Side chains at the interface of a minibinder and a Mesorhizobium hemerythrin domain

A phenylalanine stood out on one helix of the hemerythrin domain-containing protein from Mesorhizobium, within reach of four side chains of the starting binder. The rest of the site on this target mixed greasy residues with glutamates, and the 71-residue minibinder lay across it with two helices.

Target sequence: MKRAHLQKLRLCDTLEIIADALPNVDRLRCLRTASAIVQLLRDIHRFEETVIFPAYEANLTSAEANLASTARLRVEHIEDQCFAGEVAESLLAIGHGEPIESAEAVRFMLRGFFDGLRRHIAFEREHVLPRIGVSDTDPAA

Starting binder: SPQEREIARLQARLRELERQHAALKAELADVIIKGGDDAPAQIRALQAKFRIVRRAYYDVYAELKLVKDAN

Computed backbone of the complex, before any changes:
Amino acid sequence: MKRAHLQKLRLCDTLEIIADALPNVDRLRCLRTASAIVQLLRDIHRFEETVIFPAYEANLTSAEANLASTARLRVEHIEDQCFAGEVAESLLAIGHGEPIESAEAVRFMLRGFFDGLRRHIAFEREHVLPRIGVSDTDPAA
Amino acid sequence: SPQEREIARLQARLRELERQHAALKAELADVIIKGGDDAPAQIRALQAKFRIVRRAYYDVYAELKLVKDAN
């Protein structure tokens, strides 16, 4: 889980570099990112939904299970995967040299995406990982 | 002024798109909770609508910034 969060955060950092550089374009960075983003999210979300969420739900009380199931997190996974597809399409077009109609719109789209991922990770670190006994830090000396 | 009216119009458009996005998110939650045989098709239809609303939102947001910056 900690490794998966680090992978998503590195993706966010890469997307932020791309967003901040616009209208300047590193086409190779755009192509590599476009090719990686959707599969990365699918793999991580599958792991969370098959391993992490069941472990989290097993530690809920009956009252908590009725109200705080993982349904909202699953909604966010679907939304983020859909959004990742749109981001990948935009980055692919940019990487192939297609003109950018509005650098500002692309910048806001990228920021909406990676800020959303950062908030989702922060929620999981604060509310999900502690319930299953996983820290986002290694034991300190 | 005409510029102030344009800014207000764009801001109202953003608020409407935000409401549409929230409504789509609520529909998705209902589909996930209910499940059913038609859930995959319902999810794909909602994803298509999310794409439309997101594209419009970021286009309007960028236009608003340009209008404000142009004075």
């Amino acid at each position: 889980m900690k490794r998966a969060h680090l992978q998503k955060l590195r993706l966010c950092d890469t997307l932020e570099i791309i967003a901040d550089a616009l209208p300047n374009v590193d086409r190779l960075r755009c192509l590599r990112t476009a090719s990686a983003i959707v599969q990365l999210l699918r793999d991580i979300h599958r792991f969370e939904e098959t391993v992490i969420f069941p472990a989290y739900e097993a530690n809920l009380t009956s009252a908590e299970a009725n109200l705080a199931s993982t349904a909202r997190l699953r909604v966010e996974h679907i939304e983020d995967q859909c959004f990742a597809g749109e981001v990948a399409e935009s980055l692919l077009a940019i990487g192939h040299g297609e003109p950018i109609e509005s650098a500002e719109a692309v910048r806001f789209m990228l920021r909406g995406f990676f800020d959303g991922l950062r908030r989702h990770i922060a929620f999981e670190r604060e509310h999900v990982l502690p319930r299953i006994g996983v820290s986002d830090t290694d034991p300190a000396a | 002024s005409p510029q102030e009216r344009e800014i207000a119009r764009l801001q109202a458009r953003l608020r409407e798109l935000e409401r549409q996005h929230a409504a789509l998110k609520a529909e998705l939650a209902d589909v996930i909770i209910k499940g059913g045989d038609d859930a995959p098709a319902q999810i794909r239809a909602l994803q298509a609508k999310f794409r439309i609303v997101r594209r419009a939102y970021y286009d309007v947001y960028a236009e608003l910034k340009l209008v404000k910056d142009a004075n």

Every structure and binding outcome here came from a computed prediction of the interface, and none was checked by experiment.

At the start, the binder's first helix set L28 and I32 against the target's V75 and I78, and offered H21 and K25 to its E79. The second helix ran from the target's I78, past its E86 and E89, to that phenylalanine, F108. Each variant was built on the current lead, meaning the best design so far, and its replacements were carried forward only if it ranked higher.

The first variant made K65->R on the binder's second helix, where the lysine lay against the target's E104 and F108. In this variant, predicted recognition of the target was intact. The arginine kept only E104, while binder Y57 reached F108 and binder Y61 reached E104. The shifts may have balanced out, and the lysine stayed.

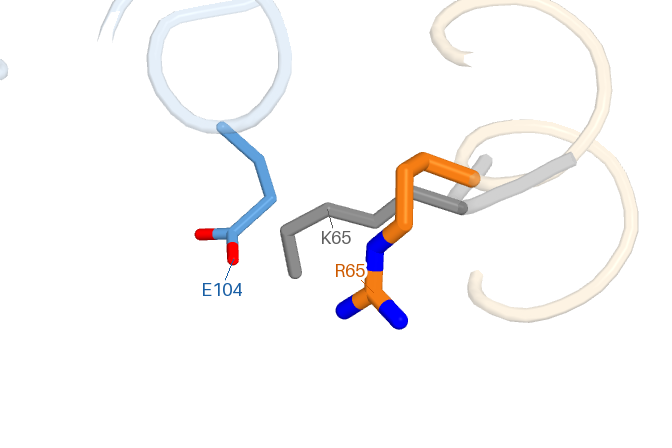
K65->R beside target E104, with the old binder laid onto the new pose, the old side chain in gray, the new one in orange and the target residue in blue. Throughout, dashed lines are the polar contacts of just the one model drawn; the description keeps to bonds found in a majority of the models.

Q47->M replaced a second-helix glutamine that rested on the target's I78 and C82. Per the model, it probably did not alter affinity. Methionine touched the same pair, suggesting that a flexible chain could serve here without an amide.

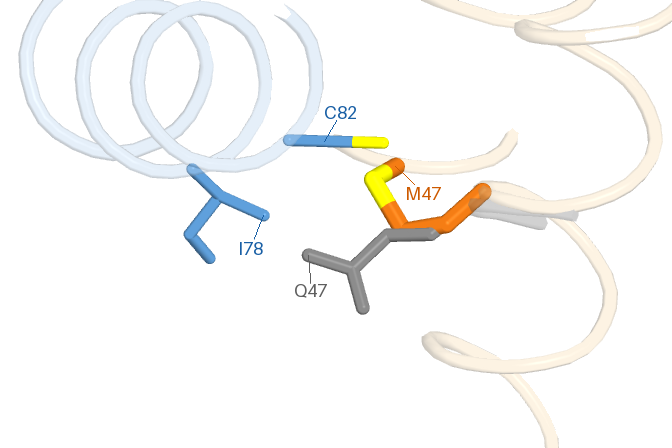
Q47->M with target I78 and C82.

A29->L enlarged a first-helix alanine that only grazed the target's V75. The binder ended up binding better in the prediction, and this became the current lead. Leucine reached across target A71, R72 and V75, probably burying surface that the methyl group had left open. At the far end, binder Y57 took over from K65 against target F108.

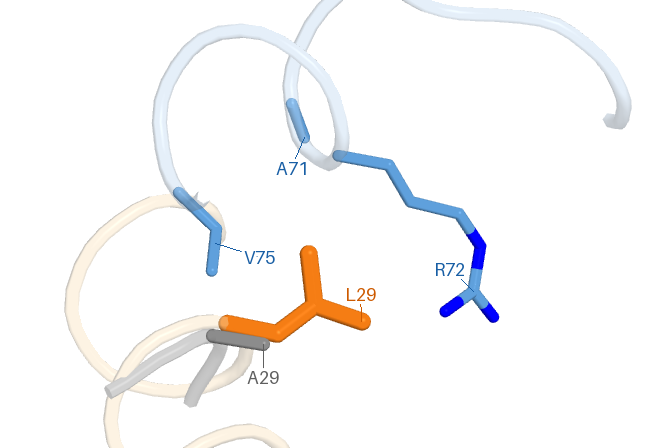
A29->L with target A71, R72 and V75.

Y58->W and A62->F came together on the second helix. The tyrosine had sat among the target's F83, F108 and M109, and the alanine against its A105. Compared with the current lead, the pair was predicted to reduce affinity. Tryptophan kept the tyrosine's partners, and phenylalanine met target E104, A105 and F108. Binder K65 gained a salt bridge to E104, while binder Y57 left F108. The added bulk may have crowded this patch, though neither replacement could be blamed alone.

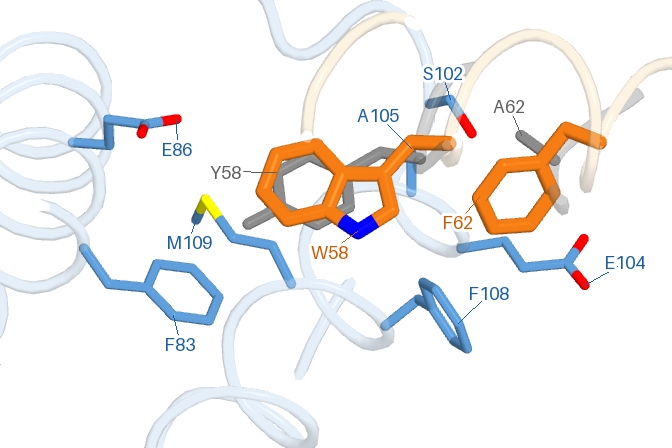
Y58->W and A62->F among target residues including F83, E104, A105, F108 and M109.

I43->L changed the branching of a second-helix residue that leaned on the target's I78. It was predicted to leave the design a poorer binder. Leucine hardly reached I78, so shape apparently mattered even with size and greasiness unchanged.

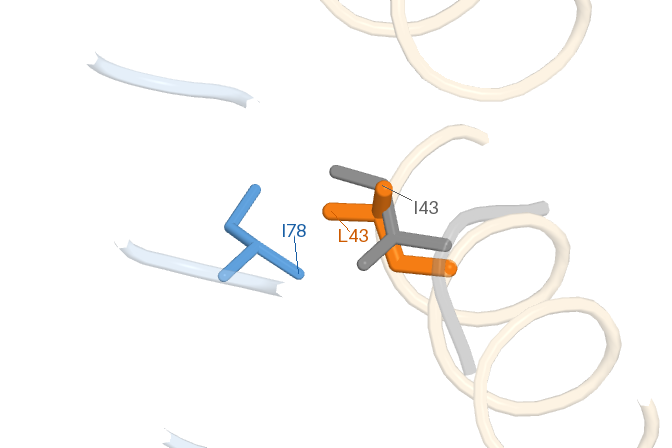
I43->L beside target I78.

R51->K shortened a second-helix arginine that lay along the target's E86 and formed a salt bridge with its E89. Modelled recognition of the target was intact. Lysine kept both interactions, which suggested that either positive side chain suited these glutamates.

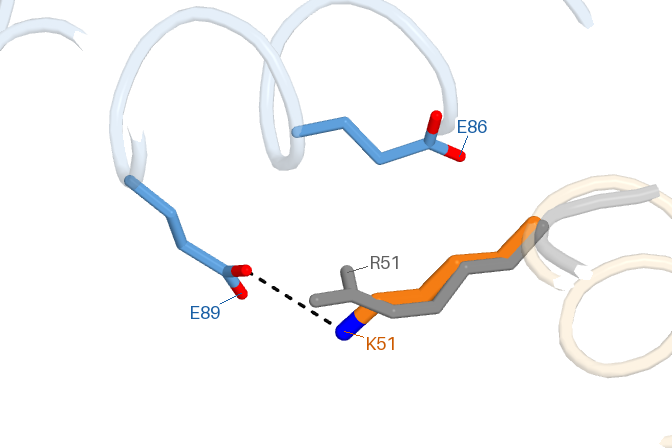
R51->K with target E86 and E89.

I33->V trimmed a first-helix residue that, in the current lead, only brushed the target's A71. According to the model, affinity probably did not change. Valine was just as marginal a neighbor, so there was presumably little to lose.

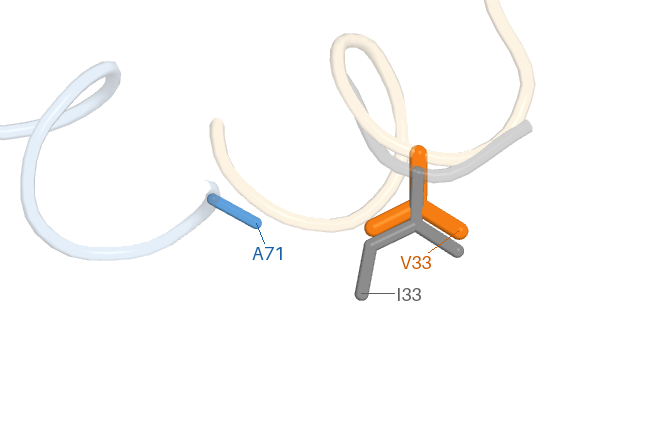
I33->V near target A71.

L28->Q put an amide on the first helix where leucine had covered the target's V75 and I78. The binder ended up with far worse predicted binding. Glutamine held on to V75 and made a hydrogen bond to target E79, but lost I78. The new bond probably could not repay the cost of placing a polar group on a greasy patch.

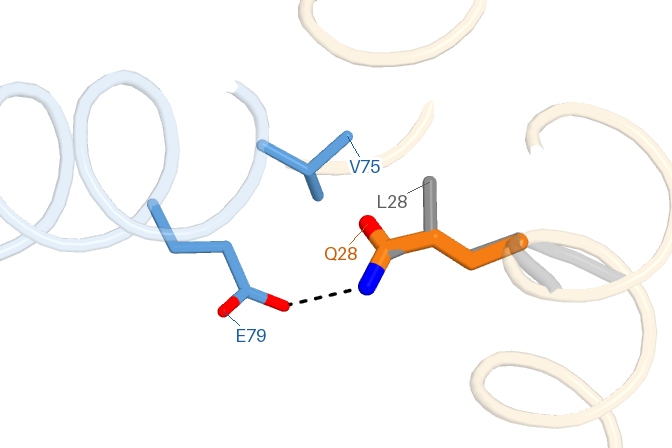
L28->Q with target V75 and E79, the old binder laid onto the new pose.

Q47->F returned to the glutamine over the target's I78 and C82. Relative to the current lead, it was predicted to reduce affinity. The ring touched the same residues, but binder I32 lost its contact with target R74. A rigid ring may have nudged the helices where flexible methionine could adapt.

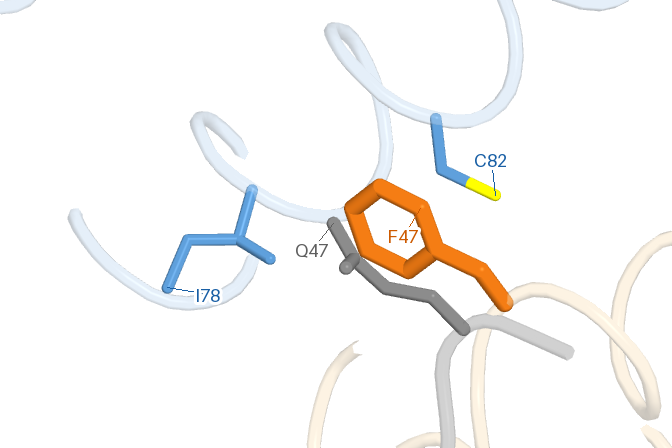
Q47->F with target I78 and C82.

I32->V and Y57->I changed one residue on each helix. The isoleucine had touched the target's R74, V75 and I78, and the tyrosine its F108. Together they were predicted to make a better binder, and both entered the current lead. V32 kept only V75, and I57 had no lasting contact. Binder K25 shifted its packing from target E79 to V75, and binder Y58 picked up target A105. The binder may have settled differently, but the contacts did not clearly explain the gain or assign it to either replacement.

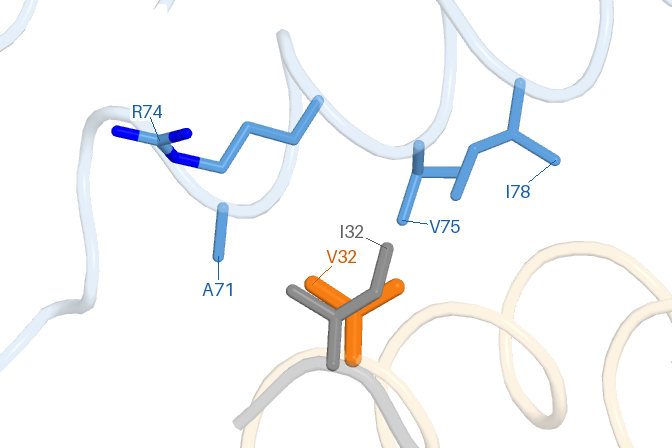
I32->V with target A71, R74, V75 and I78.

V32->W then enlarged the new valine, whose sole partner was the target's V75. In this variant, computed recognition was poorer. Tryptophan spread over target A71, R74, V75 and I78, yet the wider reach did not help, perhaps because so large a ring kept the helices from seating closely.

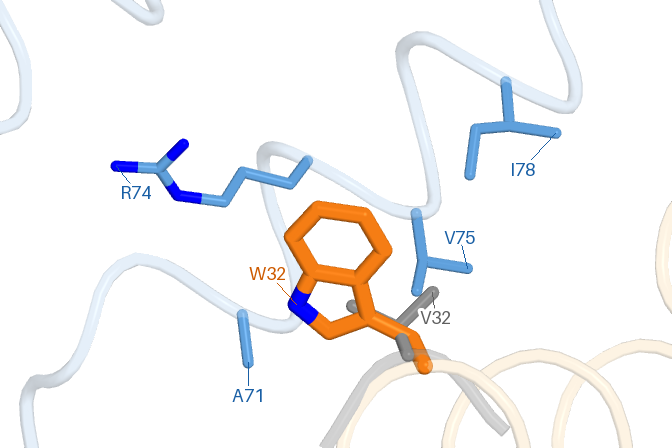
V32->W with target A71, R74, V75 and I78.

A62->Y replaced the second-helix alanine tucked against the target's E104 and A105. Per the model, it probably lowered affinity by a wide margin. Tyrosine lost both partners and met target S102 instead, while binder Y58 came away from A105. There seemed to be too little room for a ring, in keeping with the earlier variant that carried F62.

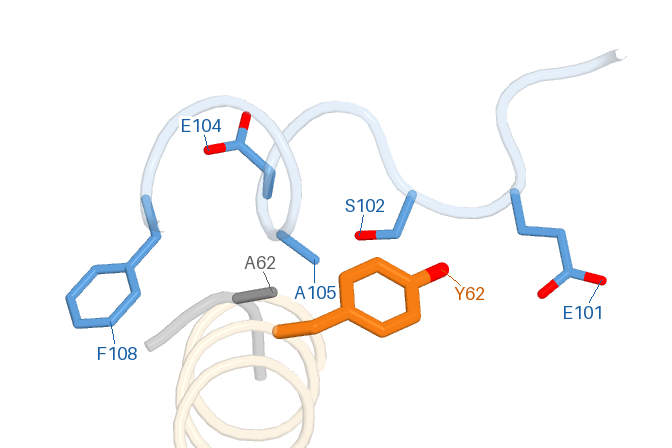
A62->Y with target E101, S102, E104, A105 and F108.

Y61->K exchanged a second-helix tyrosine that lay against the target's F108. The binder ended up binding better in the model, and the lysine joined the current lead. It still touched F108, presumably through the hydrocarbon part of its chain. Its charge may have suited this acidic surface, although no new salt bridge appeared.

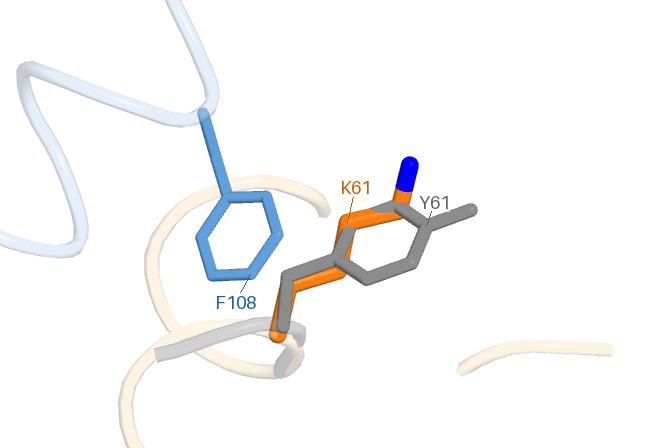
Y61->K beside target F108.

L28->I and L29->F altered neighboring first-helix leucines, the former on the target's V75 and I78 and the latter on its A71, R72 and V75. Compared with the current lead, they were predicted to reduce affinity. Both new residues kept the same partners, so the contacts offered no explanation. A poorer fit at either position was possible.

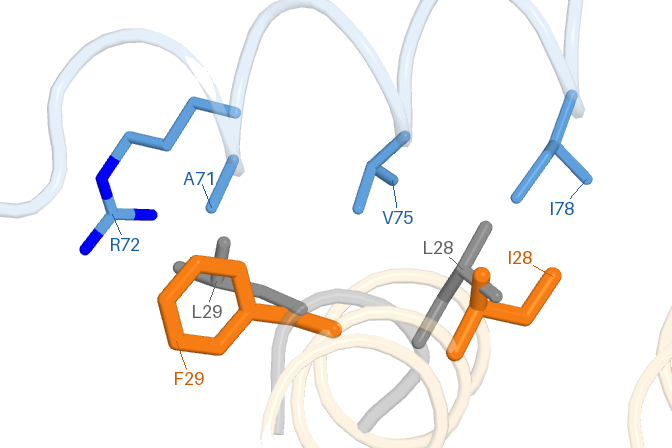
L28->I and L29->F with target A71, R72, V75 and I78.

V31->A, Q47->E and Y58->F arrived together. The first-helix valine had no stable partner, the glutamine rested on target I78 and C82, and the tyrosine on target F83, A105 and M109. The set was predicted to leave binding about unchanged. A31 stayed clear of the target, E47 kept the glutamine's partners, and F58 added target F108 to the tyrosine's. Unless opposing effects cancelled, neither the amide nor the hydroxyl seemed essential.

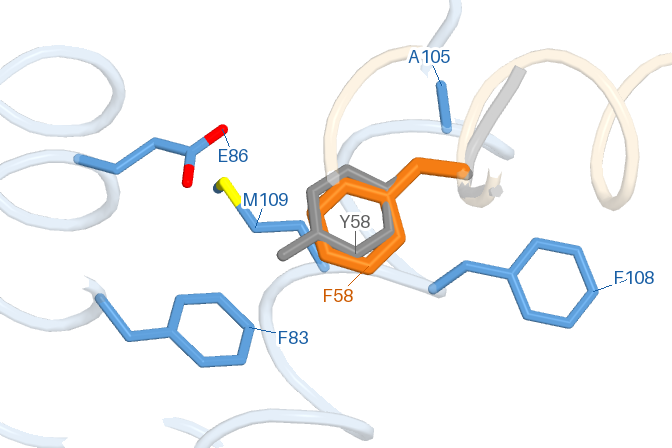
Y58->F with target F83, E86, A105, F108 and M109.

A12->R and F50->M changed a first-helix alanine off the interface and a second-helix phenylalanine that skimmed the target's E79. Predicted recognition was intact. R12 found no partner, M50 settled against E79, and binder Q47 made a hydrogen bond to the backbone of target I78. These additions apparently counted for little, and the current lead stood.

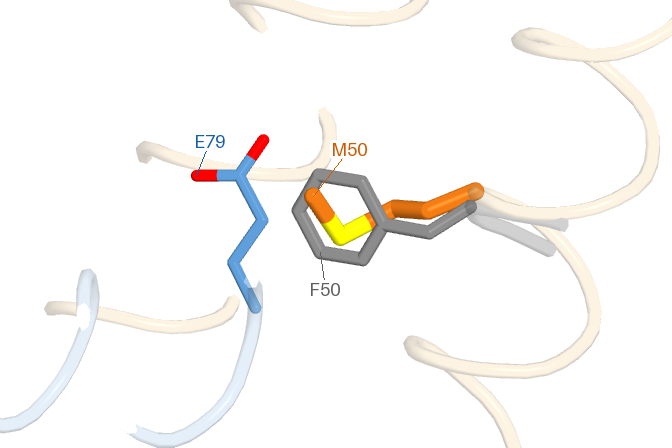
F50->M beside target E79.

V60->T placed a hydroxyl at a second-helix position with no persistent target contact. By the model's estimate, affinity probably stayed the same. Threonine did not engage the target either, and its similar shape likely made it easy to accommodate.

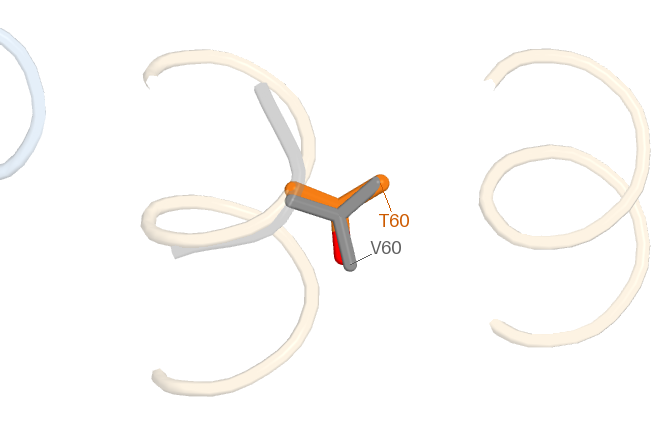
V60->T, with no target residue close enough to be drawn.

R55->K, I57->Y and A62->G all fell on the second helix. The arginine had grazed target E86, the isoleucine had no regular partner, and the alanine sat on target E104 and A105. The binder ended up with better predicted binding, and all three were kept. Neither K55 nor the restored Y57 held a contact, and G62 lightly brushed target E104, A105 and F108. Binder Y58 traded A105 for F108, and binder L66 reached E104. Losing the methyl group may have let the helix approach more closely, though no variant isolated that replacement.

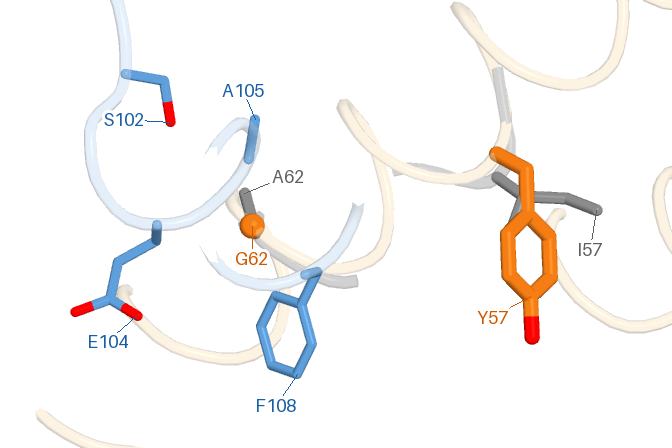
A62->G and I57->Y with target S102, E104, A105 and F108.

That variant was the best overall, with a confidently predicted interface that ranked far above the start. It differed from the starting binder by A29->L, I32->V, R55->K, Y61->K and A62->G.

Final binder: SPQEREIARLQARLRELERQHAALKAELLDVVIKGGDDAPAQIRALQAKFRIVRKAYYDVKGELKLVKDAN

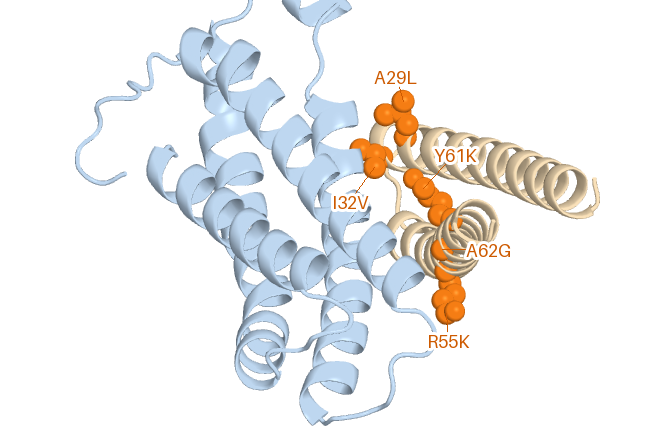
The whole final complex, with the target in pale blue, the binder in pale orange and the side chains that differ from the start as orange spheres.

Over the target's A71, V75 and I78, the predictions favored medium-sized aliphatic side chains on the binder: leucine at 28 and 29, valine at 32 and isoleucine at 43. In the acidic middle of the site, the favored designs kept binder H21 and K25 on target E79, R54 on target E86, and a positive charge at 51 for target E89, although only 51 was varied. Binder position 47 accepted several flexible side chains.

Around the target's F83, F108 and M109, the predictions favored an aromatic ring at binder position 58, lysine over tyrosine at 61 and a very small residue at 62, with lysine or arginine serving at 65. They argued most strongly against polar glutamine at 28 and bulky tyrosine at 62, and also against large rings at 32 or 47 and leucine at 43.